The target is a Cro/C1-type helix-turn-helix DNA-binding protein from Acetobacteroides, or possibly one domain of it. Its binding site is mostly helical and mixes aromatic, aliphatic and charged side chains. The binder is a 65-residue miniprotein that meets this surface with two helices.

Target sequence: MIKYNLERIILLRGHNKPIEFLRSNGYGYHKSYRMLMGQTQITFQELFDLCKLLRCTPNDLMEWVPDPKHPLEADHPLQALRRNMANEAALQAMLKSVPADKVDQAMELIASLYKK

Starting binder sequence: GLSDLTLQELYEARDAVFDGLFAQMDELEERGEEDSEEMDELQEEMNRAYNYFFDLIQRARRAAA

In silico complex, binder last:
Amino acid sequence: MIKYNLERIILLRGHNKPIEFLRSNGYGYHKSYRMLMGQTQITFQELFDLCKLLRCTPNDLMEWVPDPKHPLEADHPLQALRRNMANEAALQAMLKSVPADKVDQAMELIASLYKK
Amino acid sequence: GLSDLTLQELYEARDAVFDGLFAQMDELEERGEEDSEEMDELQEEMNRAYNYFFDLIQRARRAAA
Repeated sequence: MIKYNLERIILLRGHNKPIEFLRSNGYGYHKSYRMLMGQTQITFQELFDLCKLLRCTPNDLMEWVPDPKHPLEADHPLQALRRNMANEAALQAMLKSVPADKVDQAMELIASLYKK
Repeated sequence: GLSDLTLQELYEARDAVFDGLFAQMDELEERGEEDSEEMDELQEEMNRAYNYFFDLIQRARRAAA
């Protein structure tokens, strides 16, 4: 299925408490929980506002969750919407523990991902 | 137990629990009690339920990967 996953991007941006993040940006508790759980329709204005706050695209706020009983072929374009939140959290933890004498090397490696 | 559920079943279980919690929240808001002790206690319960399902869902996502 395709669903919103705002929690993923909020966590990637270093906000460890997604409910409090949404609350501090003007969303009430009821709406904040429904948004995080994909139970409310996000308006185009809200989508734009979230992309600005989280420095992302609408695509980043969505995910495709595969159903093992109805798999898609490996080259299906929806494969690009699969997310691995455990790997993303592990990357954040690794970055926090980079030795001080390796910071420049780590920065060079990360910067190389942006080269054309 | 809940740990045996598929990822889809976990999302459905979470949504069912929160449908009940949202109904309680809506009722308090309709009574003008959004700043009450009851609302505070409900929000604590919702936060615990959210974190409980978050942990289960993350474990299921790792197992499915």

At the outset, binder Phe18, Phe22 and Tyr50 gather around target Tyr33 and Met37, with target Glu7, His30, Arg34 and Gln39 offering polar groups nearby. All structures and outcomes here come from computational prediction, and none has been measured in a laboratory. Each variant carries swaps in the binder and is compared with the parent sequence, meaning the best design up to that point.

## Variant 1: positions 54 and 62

Swapping phenylalanine 54 to leucine and arginine 62 to leucine is expected to help. Leu54 only grazes target Glu7, where the ring used to rest, while Leu62 settles against target Ala89. The binder shifts, and its Arg14 trades an unfavorable approach to target Lys3 for a salt bridge with Glu7. Better charge pairing may contribute, though neither swap can be credited alone. Both are carried forward.

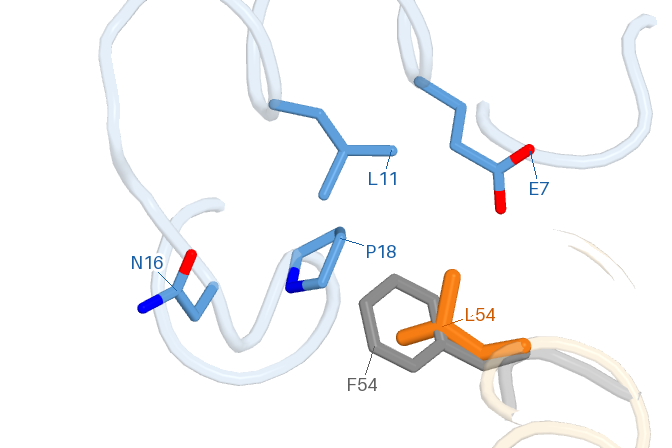
Phenylalanine 54 to leucine near target Glu7, Leu11, Asn16 and Pro18, with the old binder laid onto the new pose, the old side chain gray, the new one orange and target residues blue. The close-ups each come from a single predicted structure, whose polar contacts are dashed; the text counts only contacts that most of the models share.

## Variant 2: positions 22 and 47

Changing phenylalanine 22 to tyrosine and asparagine 47 to arginine is expected to make little difference, so the parent sequence stays. Tyr22 hydrogen bonds to target Gln39 but leaves Met37, and Arg47 reaches target Glu20. Binder Asp19, Asp26 and Glu29 lose polar contacts, which may cancel those gains.

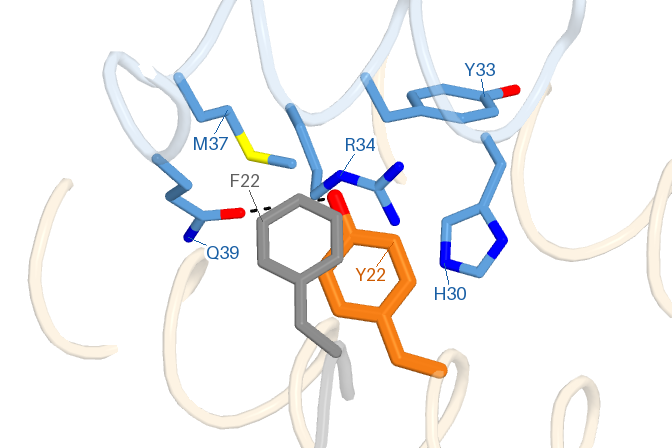
Phenylalanine 22 to tyrosine, with target His30, Tyr33, Arg34, Met37 and Gln39.

## Variant 3: position 50

The lone swap of tyrosine 50 to serine is expected to hurt severely and is discarded. Tyr50 hydrogen bonds to target Glu7 and lies against target Pro18, Ile19, Tyr33, Leu36 and Met37. With serine, the binder cannot be placed reliably, probably because so short a side chain leaves this hydrophobic patch unfilled.

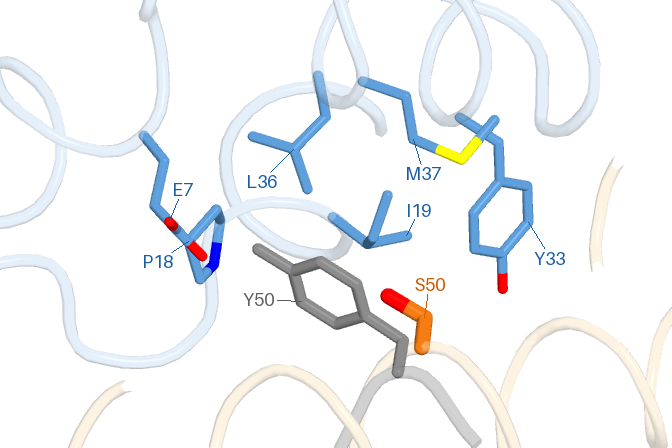
Tyrosine 50 to serine, with target Glu7, Pro18, Ile19, Tyr33, Leu36 and Met37.

## Variant 4: positions 25 and 43

Together, methionine 25 to glutamate and glutamine 43 to tyrosine are expected to help. Glu25 keeps methionine's contact with target His30, adds a hydrogen bond to it and forms a salt bridge with target Arg34. Where glutamine only brushed target Tyr33, Tyr43 rests against both that ring and target Tyr29. Charge pairing and aromatic packing could each contribute, and both swaps enter the parent sequence.

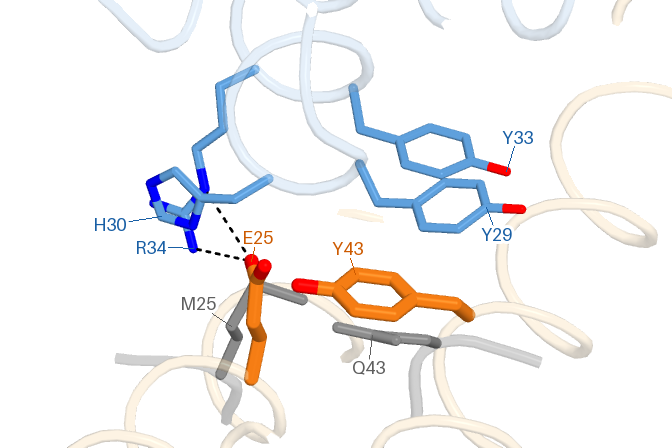
Methionine 25 to glutamate and glutamine 43 to tyrosine, with target Tyr29, His30, Tyr33 and Arg34.

## Variant 5: positions 29 and 46

Pairing glutamate 29 to aspartate with methionine 46 to tryptophan is expected to hurt, and neither is kept. The shorter Asp29 loses the hydrogen bond to target His30. Trp46 extends methionine's contact with target Tyr33 to Tyr29 and His30, so wider coverage does not guarantee a better design.

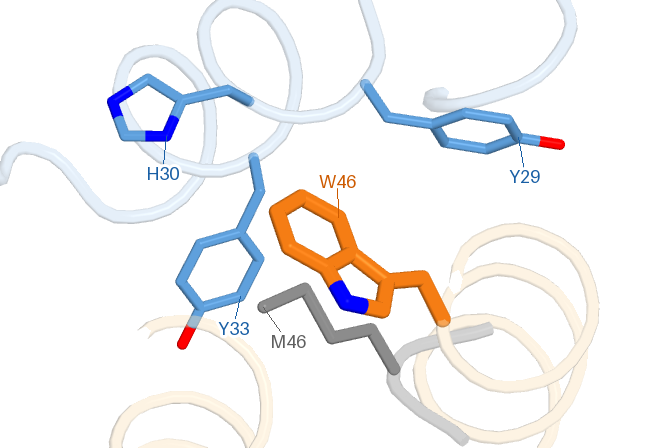
Methionine 46 to tryptophan beside target Tyr29, His30 and Tyr33.

## Variant 6: positions 25 and 64

The swaps glutamate 25 to glutamine and alanine 64 to valine are expected to hurt and are dropped. Gln25 hydrogen bonds to target His30 and Arg34 but, being neutral, cannot retain the salt bridge. Binder position 64 hardly meets target Ala86 in either form, making the lost charge the likelier cause.

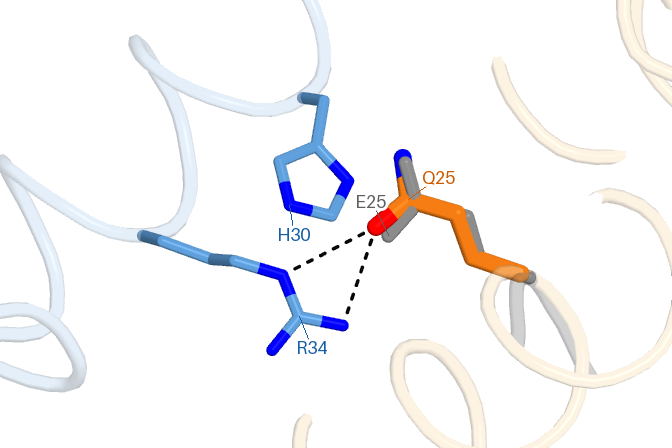
Glutamate 25 to glutamine beside target His30 and Arg34.

## Variant 7: positions 13 and 43

Changing alanine 13 to methionine and tyrosine 43 to arginine is expected to hurt, leaving the parent sequence in place. Neither residue at position 13 engages the target consistently. Arg43 still meets target Tyr29 but loses Tyr33, suggesting that tyrosine suits this aromatic pair better. Binder Arg61 also loses a salt bridge to target Glu7.

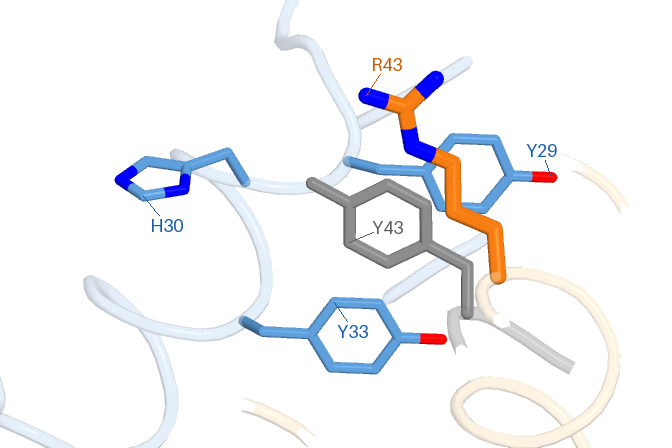
Tyrosine 43 to arginine, with target Tyr29, His30 and Tyr33.

## Variant 8: positions 14 and 50

In combination, arginine 14 to lysine and tyrosine 50 to histidine are expected to hurt greatly. Lys14 stays against target Met37 but, despite its positive charge, loses the salt bridge to target Glu7, as does binder Arg61. His50 preserves the hydrogen bond to Glu7, yet its packing shrinks to target Ile19 alone. Shape and size seem to matter alongside polar chemistry. Both swaps are discarded.

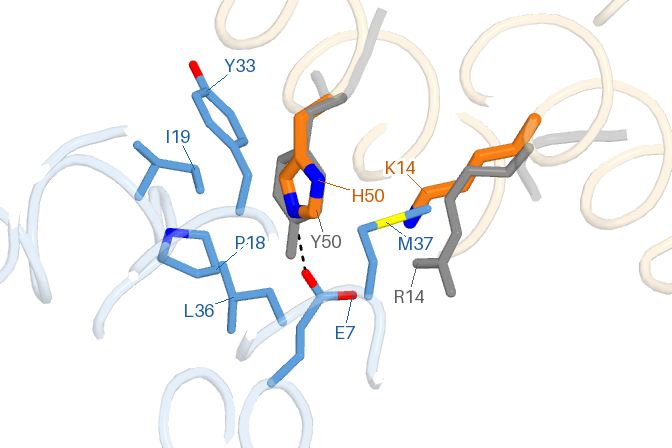
Tyrosine 50 to histidine and arginine 14 to lysine, with target Glu7, Pro18, Ile19, Tyr33, Leu36 and Met37.

## Variant 9: positions 14 and 43

Swapping arginine 14 to threonine and tyrosine 43 to phenylalanine is expected to hurt badly, and neither is retained. Thr14 loses the salt bridge to target Glu7 and scarcely reaches Met37. Phe43 leaves target Tyr29 and only skims His30 and Tyr33. The binder shifts, picking up target Val65 and Asp67 while its Phe18 and Phe22 lose some central packing, apparently a poor exchange.

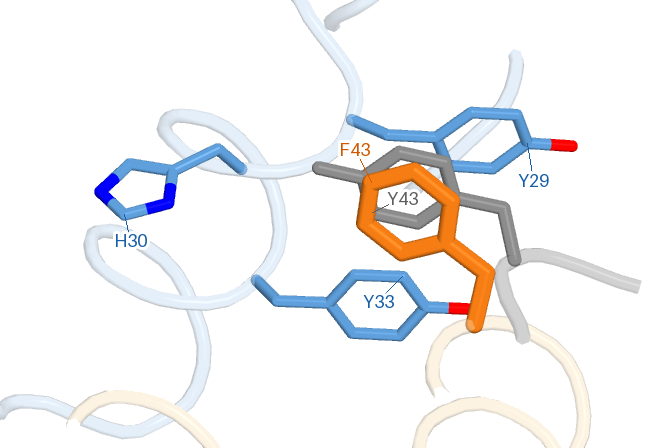
Tyrosine 43 to phenylalanine, with target Tyr29, His30 and Tyr33.

## Variant 10: position 61

On its own, arginine 61 to alanine is expected to help, and it joins the parent sequence. Arg61 formed a salt bridge with target Glu7 and lay against target Met85 and Ala86. Ala61 instead sits on target Ala89, while binder Leu62 moves from there to target Ala93 and binder Tyr50 gains packing against Glu7. A small side chain plausibly fits this alanine-rich target helix well enough to outweigh the lost salt bridge.

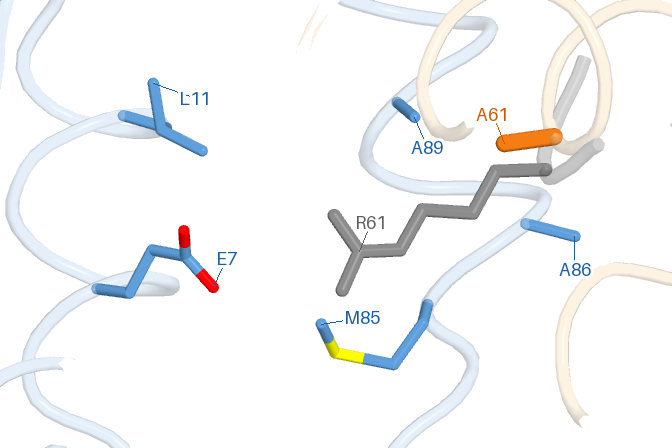
Arginine 61 to alanine, with target Glu7, Leu11, Met85, Ala86 and Ala89.

## Variant 11: positions 14 and 22

Combining arginine 14 to isoleucine with phenylalanine 22 to tryptophan is expected to hurt severely, so both are dropped. In the parent sequence, Arg14 pairs with target Glu7, and Phe22 nestles among target Tyr33, Arg34, Met37 and Gln39. The variant has no dependable bound arrangement, so lost charge and added bulk remain only possible explanations.

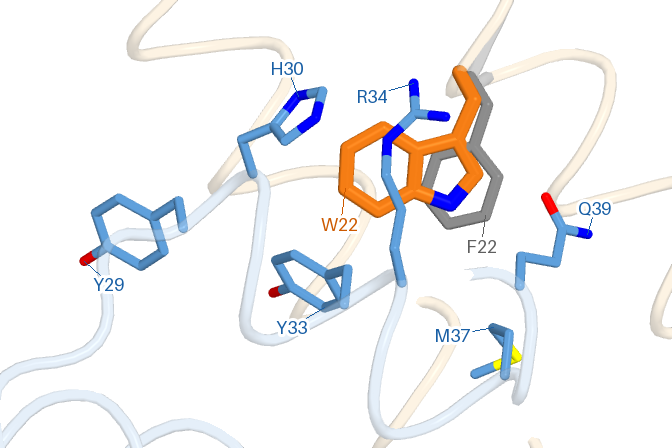
Phenylalanine 22 to tryptophan near target Tyr33, Arg34, Met37 and Gln39, with the variant laid onto the earlier design's pose.

## Variant 12: position 26

A charge reversal, aspartate 26 to arginine, is expected to hurt greatly and is not adopted. The salt bridge to target Arg34 gives way to neighboring positive charges, which probably repel. Binder Phe22 also loses its backbone hydrogen bond to Arg34, and binder Glu29 its bond to target His30.

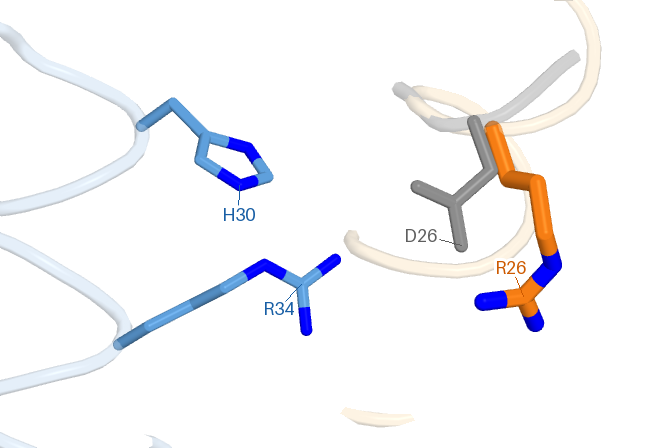
Aspartate 26 to arginine beside target His30 and Arg34.

## Variant 13: positions 22 and 50

Changing phenylalanine 22 to methionine and tyrosine 50 to phenylalanine is expected to hurt, and the parent sequence stands. Met22 keeps the same partners as the ring it replaces. Phe50, lacking a hydroxyl, loses the hydrogen bond to target Glu7, along with packing against target Ile19, Tyr33 and Met37. This points toward position 50 without isolating it.

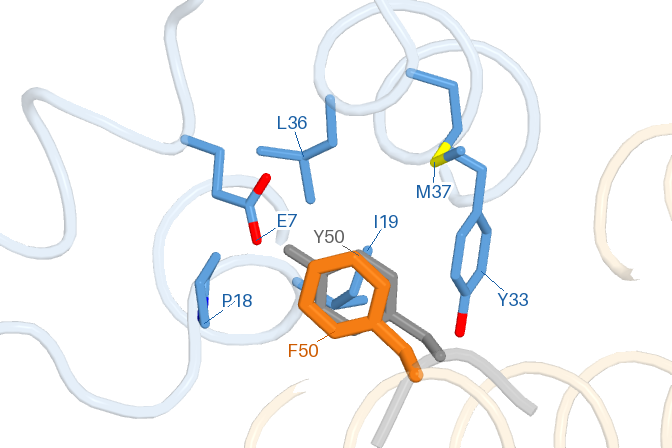
Tyrosine 50 to phenylalanine, with target Glu7, Pro18, Ile19, Tyr33, Leu36 and Met37.

## Variant 14: position 29

Glutamate 29 to asparagine is expected neither to help nor to hurt appreciably, and it is not carried forward. The hydrogen bond to target His30 fades to a glancing contact, suggesting that this bond contributes little.

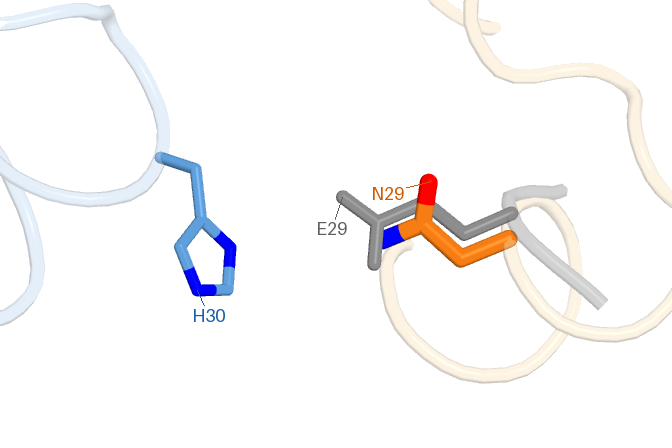
Glutamate 29 to asparagine beside target His30.

## Variant 15: positions 26 and 64

Together, aspartate 26 to serine and alanine 64 to glutamine are expected to hurt and are set aside. Ser26 cannot form the salt bridge to target Arg34, and binder Phe22 loses its backbone hydrogen bond to that residue. Position 64 has no lasting target contact before or after, so the missing acid is the more plausible cause.

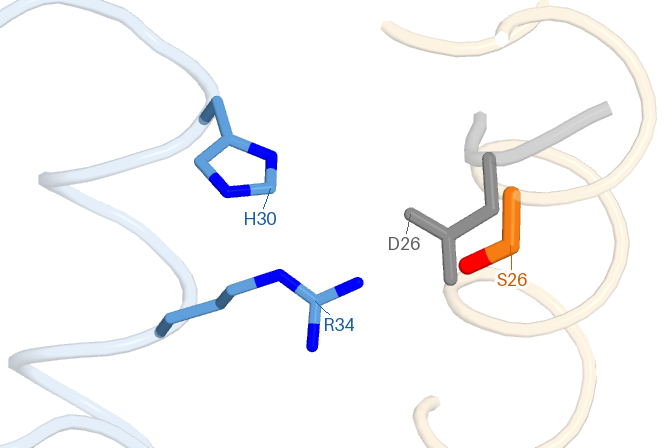
Aspartate 26 to serine beside target His30 and Arg34.

## Variant 16: positions 7 and 47

Pairing leucine 7 to alanine with asparagine 47 to aspartate is expected to help, and both are kept. Ala7 retains the contact with target Ala86, and Asp47 the backbone hydrogen bond to target Tyr33. Binder Tyr11 newly rests against target Met85, but the contacts otherwise do little to explain the gain.

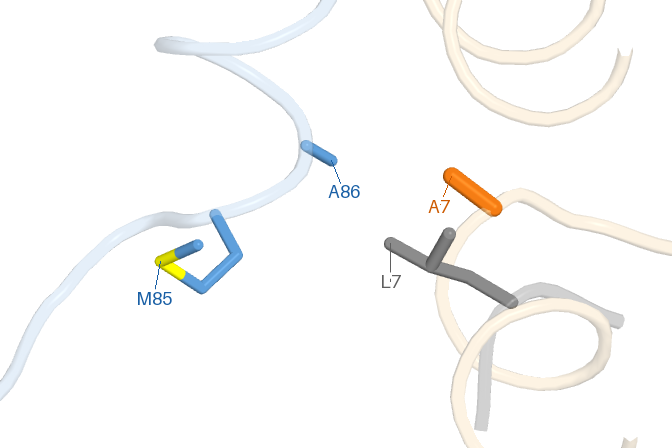
Leucine 7 to alanine beside target Met85 and Ala86.

## Variant 17: position 22

Made alone, the swap of phenylalanine 22 to tryptophan is expected to hurt and is dropped. Trp22 keeps target Arg34, Met37 and Gln39 as partners but loses Tyr33, and binder Asp19 no longer hydrogen bonds to Gln39. The larger ring seems to fit less well. The penalty is milder than in variant 11, hinting that losing Arg14 mattered there, although the parent sequences differ.

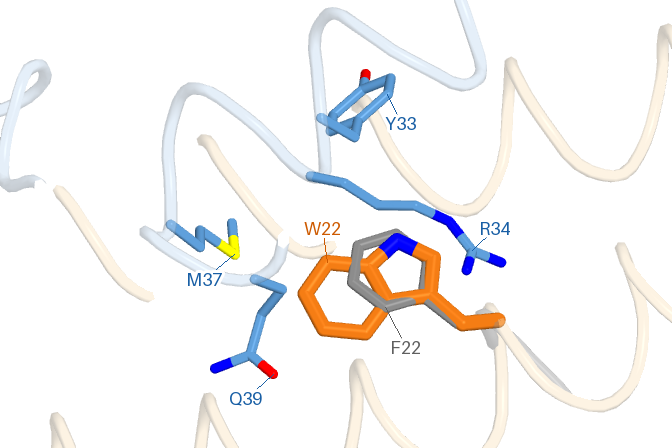
Phenylalanine 22 to tryptophan, with target Tyr33, Arg34, Met37 and Gln39.

## Variant 18: positions 43 and 61

Swapping tyrosine 43 to threonine and alanine 61 to leucine is expected to hurt badly, and neither is kept. Thr43 touches target Tyr29 but not Tyr33. Leu61 meets target Met85 instead of Ala86, Ala89 and Ala90, while binder Ala7 and Gln58 lose their contacts with that helix. Too little side chain at position 43 and too much at 61 may both contribute.

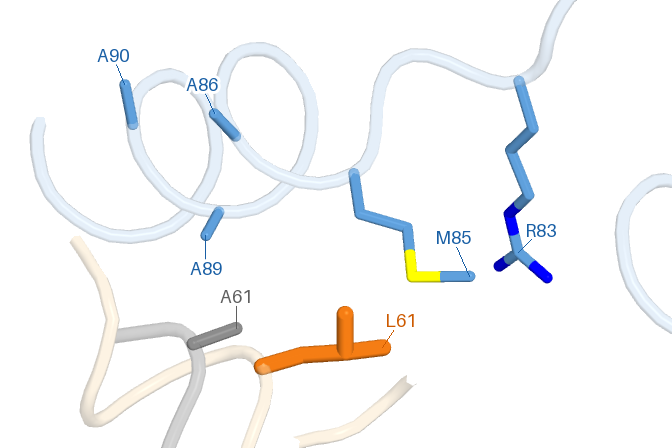
Alanine 61 to leucine, with target Arg83, Met85, Ala86, Ala89 and Ala90.

## Variant 19: position 25

Shortening glutamate 25 to aspartate is expected to hurt, so the parent sequence is unchanged. Asp25 keeps the salt bridge to target Arg34 and the hydrogen bond to target His30, but no longer lies against the histidine. Binder Tyr43 loses target Tyr33, although binder Asp47 and Tyr50 gain contacts with it. Glutamate's extra methylene therefore appears useful even when charge is preserved.

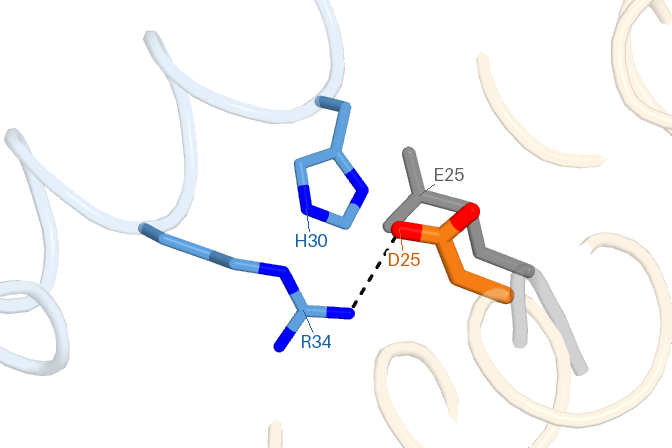
Glutamate 25 to aspartate beside target His30 and Arg34.

## The best design and what the predictions favor

The best design overall is variant 16: GLSDLTAQELYEARDAVFDGLFAQEDELEERGEEDSEEMDELYEEMDRAYNYFLDLIQRAALAAA

It accumulates the swaps from variants 1, 4, 10 and 16, giving Ala7, Glu25, Tyr43, Asp47, Leu54, Ala61 and Leu62. It is predicted to be far better than the starting binder, and its interface is modelled with confidence.

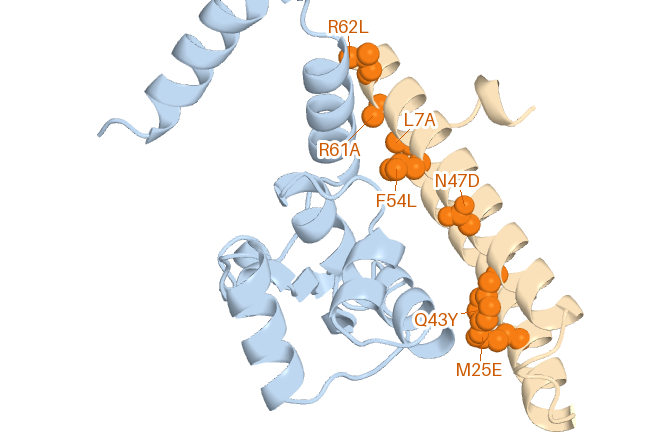
The whole final complex, with the target pale blue, the binder pale orange and side chains that differ from the start shown as orange spheres.

The predictions favor an aromatic center, with binder Phe18 and Phe22 on target Tyr33 and Met37, and binder Tyr43 against target Tyr29 and Tyr33. Binder position 50 is best served by tyrosine, which covers target Pro18, Leu36 and Met37 while hydrogen bonding to Glu7.

Around this center, they favor complementary charges: binder Glu25 and Asp26 facing target Arg34, and binder Arg14 facing target Glu7, although Arg14 is only ever replaced alongside another swap. Against the target's alanine-rich helix, they favor alanine at binder position 61, with less direct support for alanine at 7 and leucine at 62.

The clearest things to avoid in the binder are a positive charge at position 26 and a side chain as small as serine at 50. The predictions also disfavor tryptophan at 22, a shorter acid at 25 and, on the evidence of paired swaps, neutral residues at 25 or 26 and the loss of tyrosine at 43.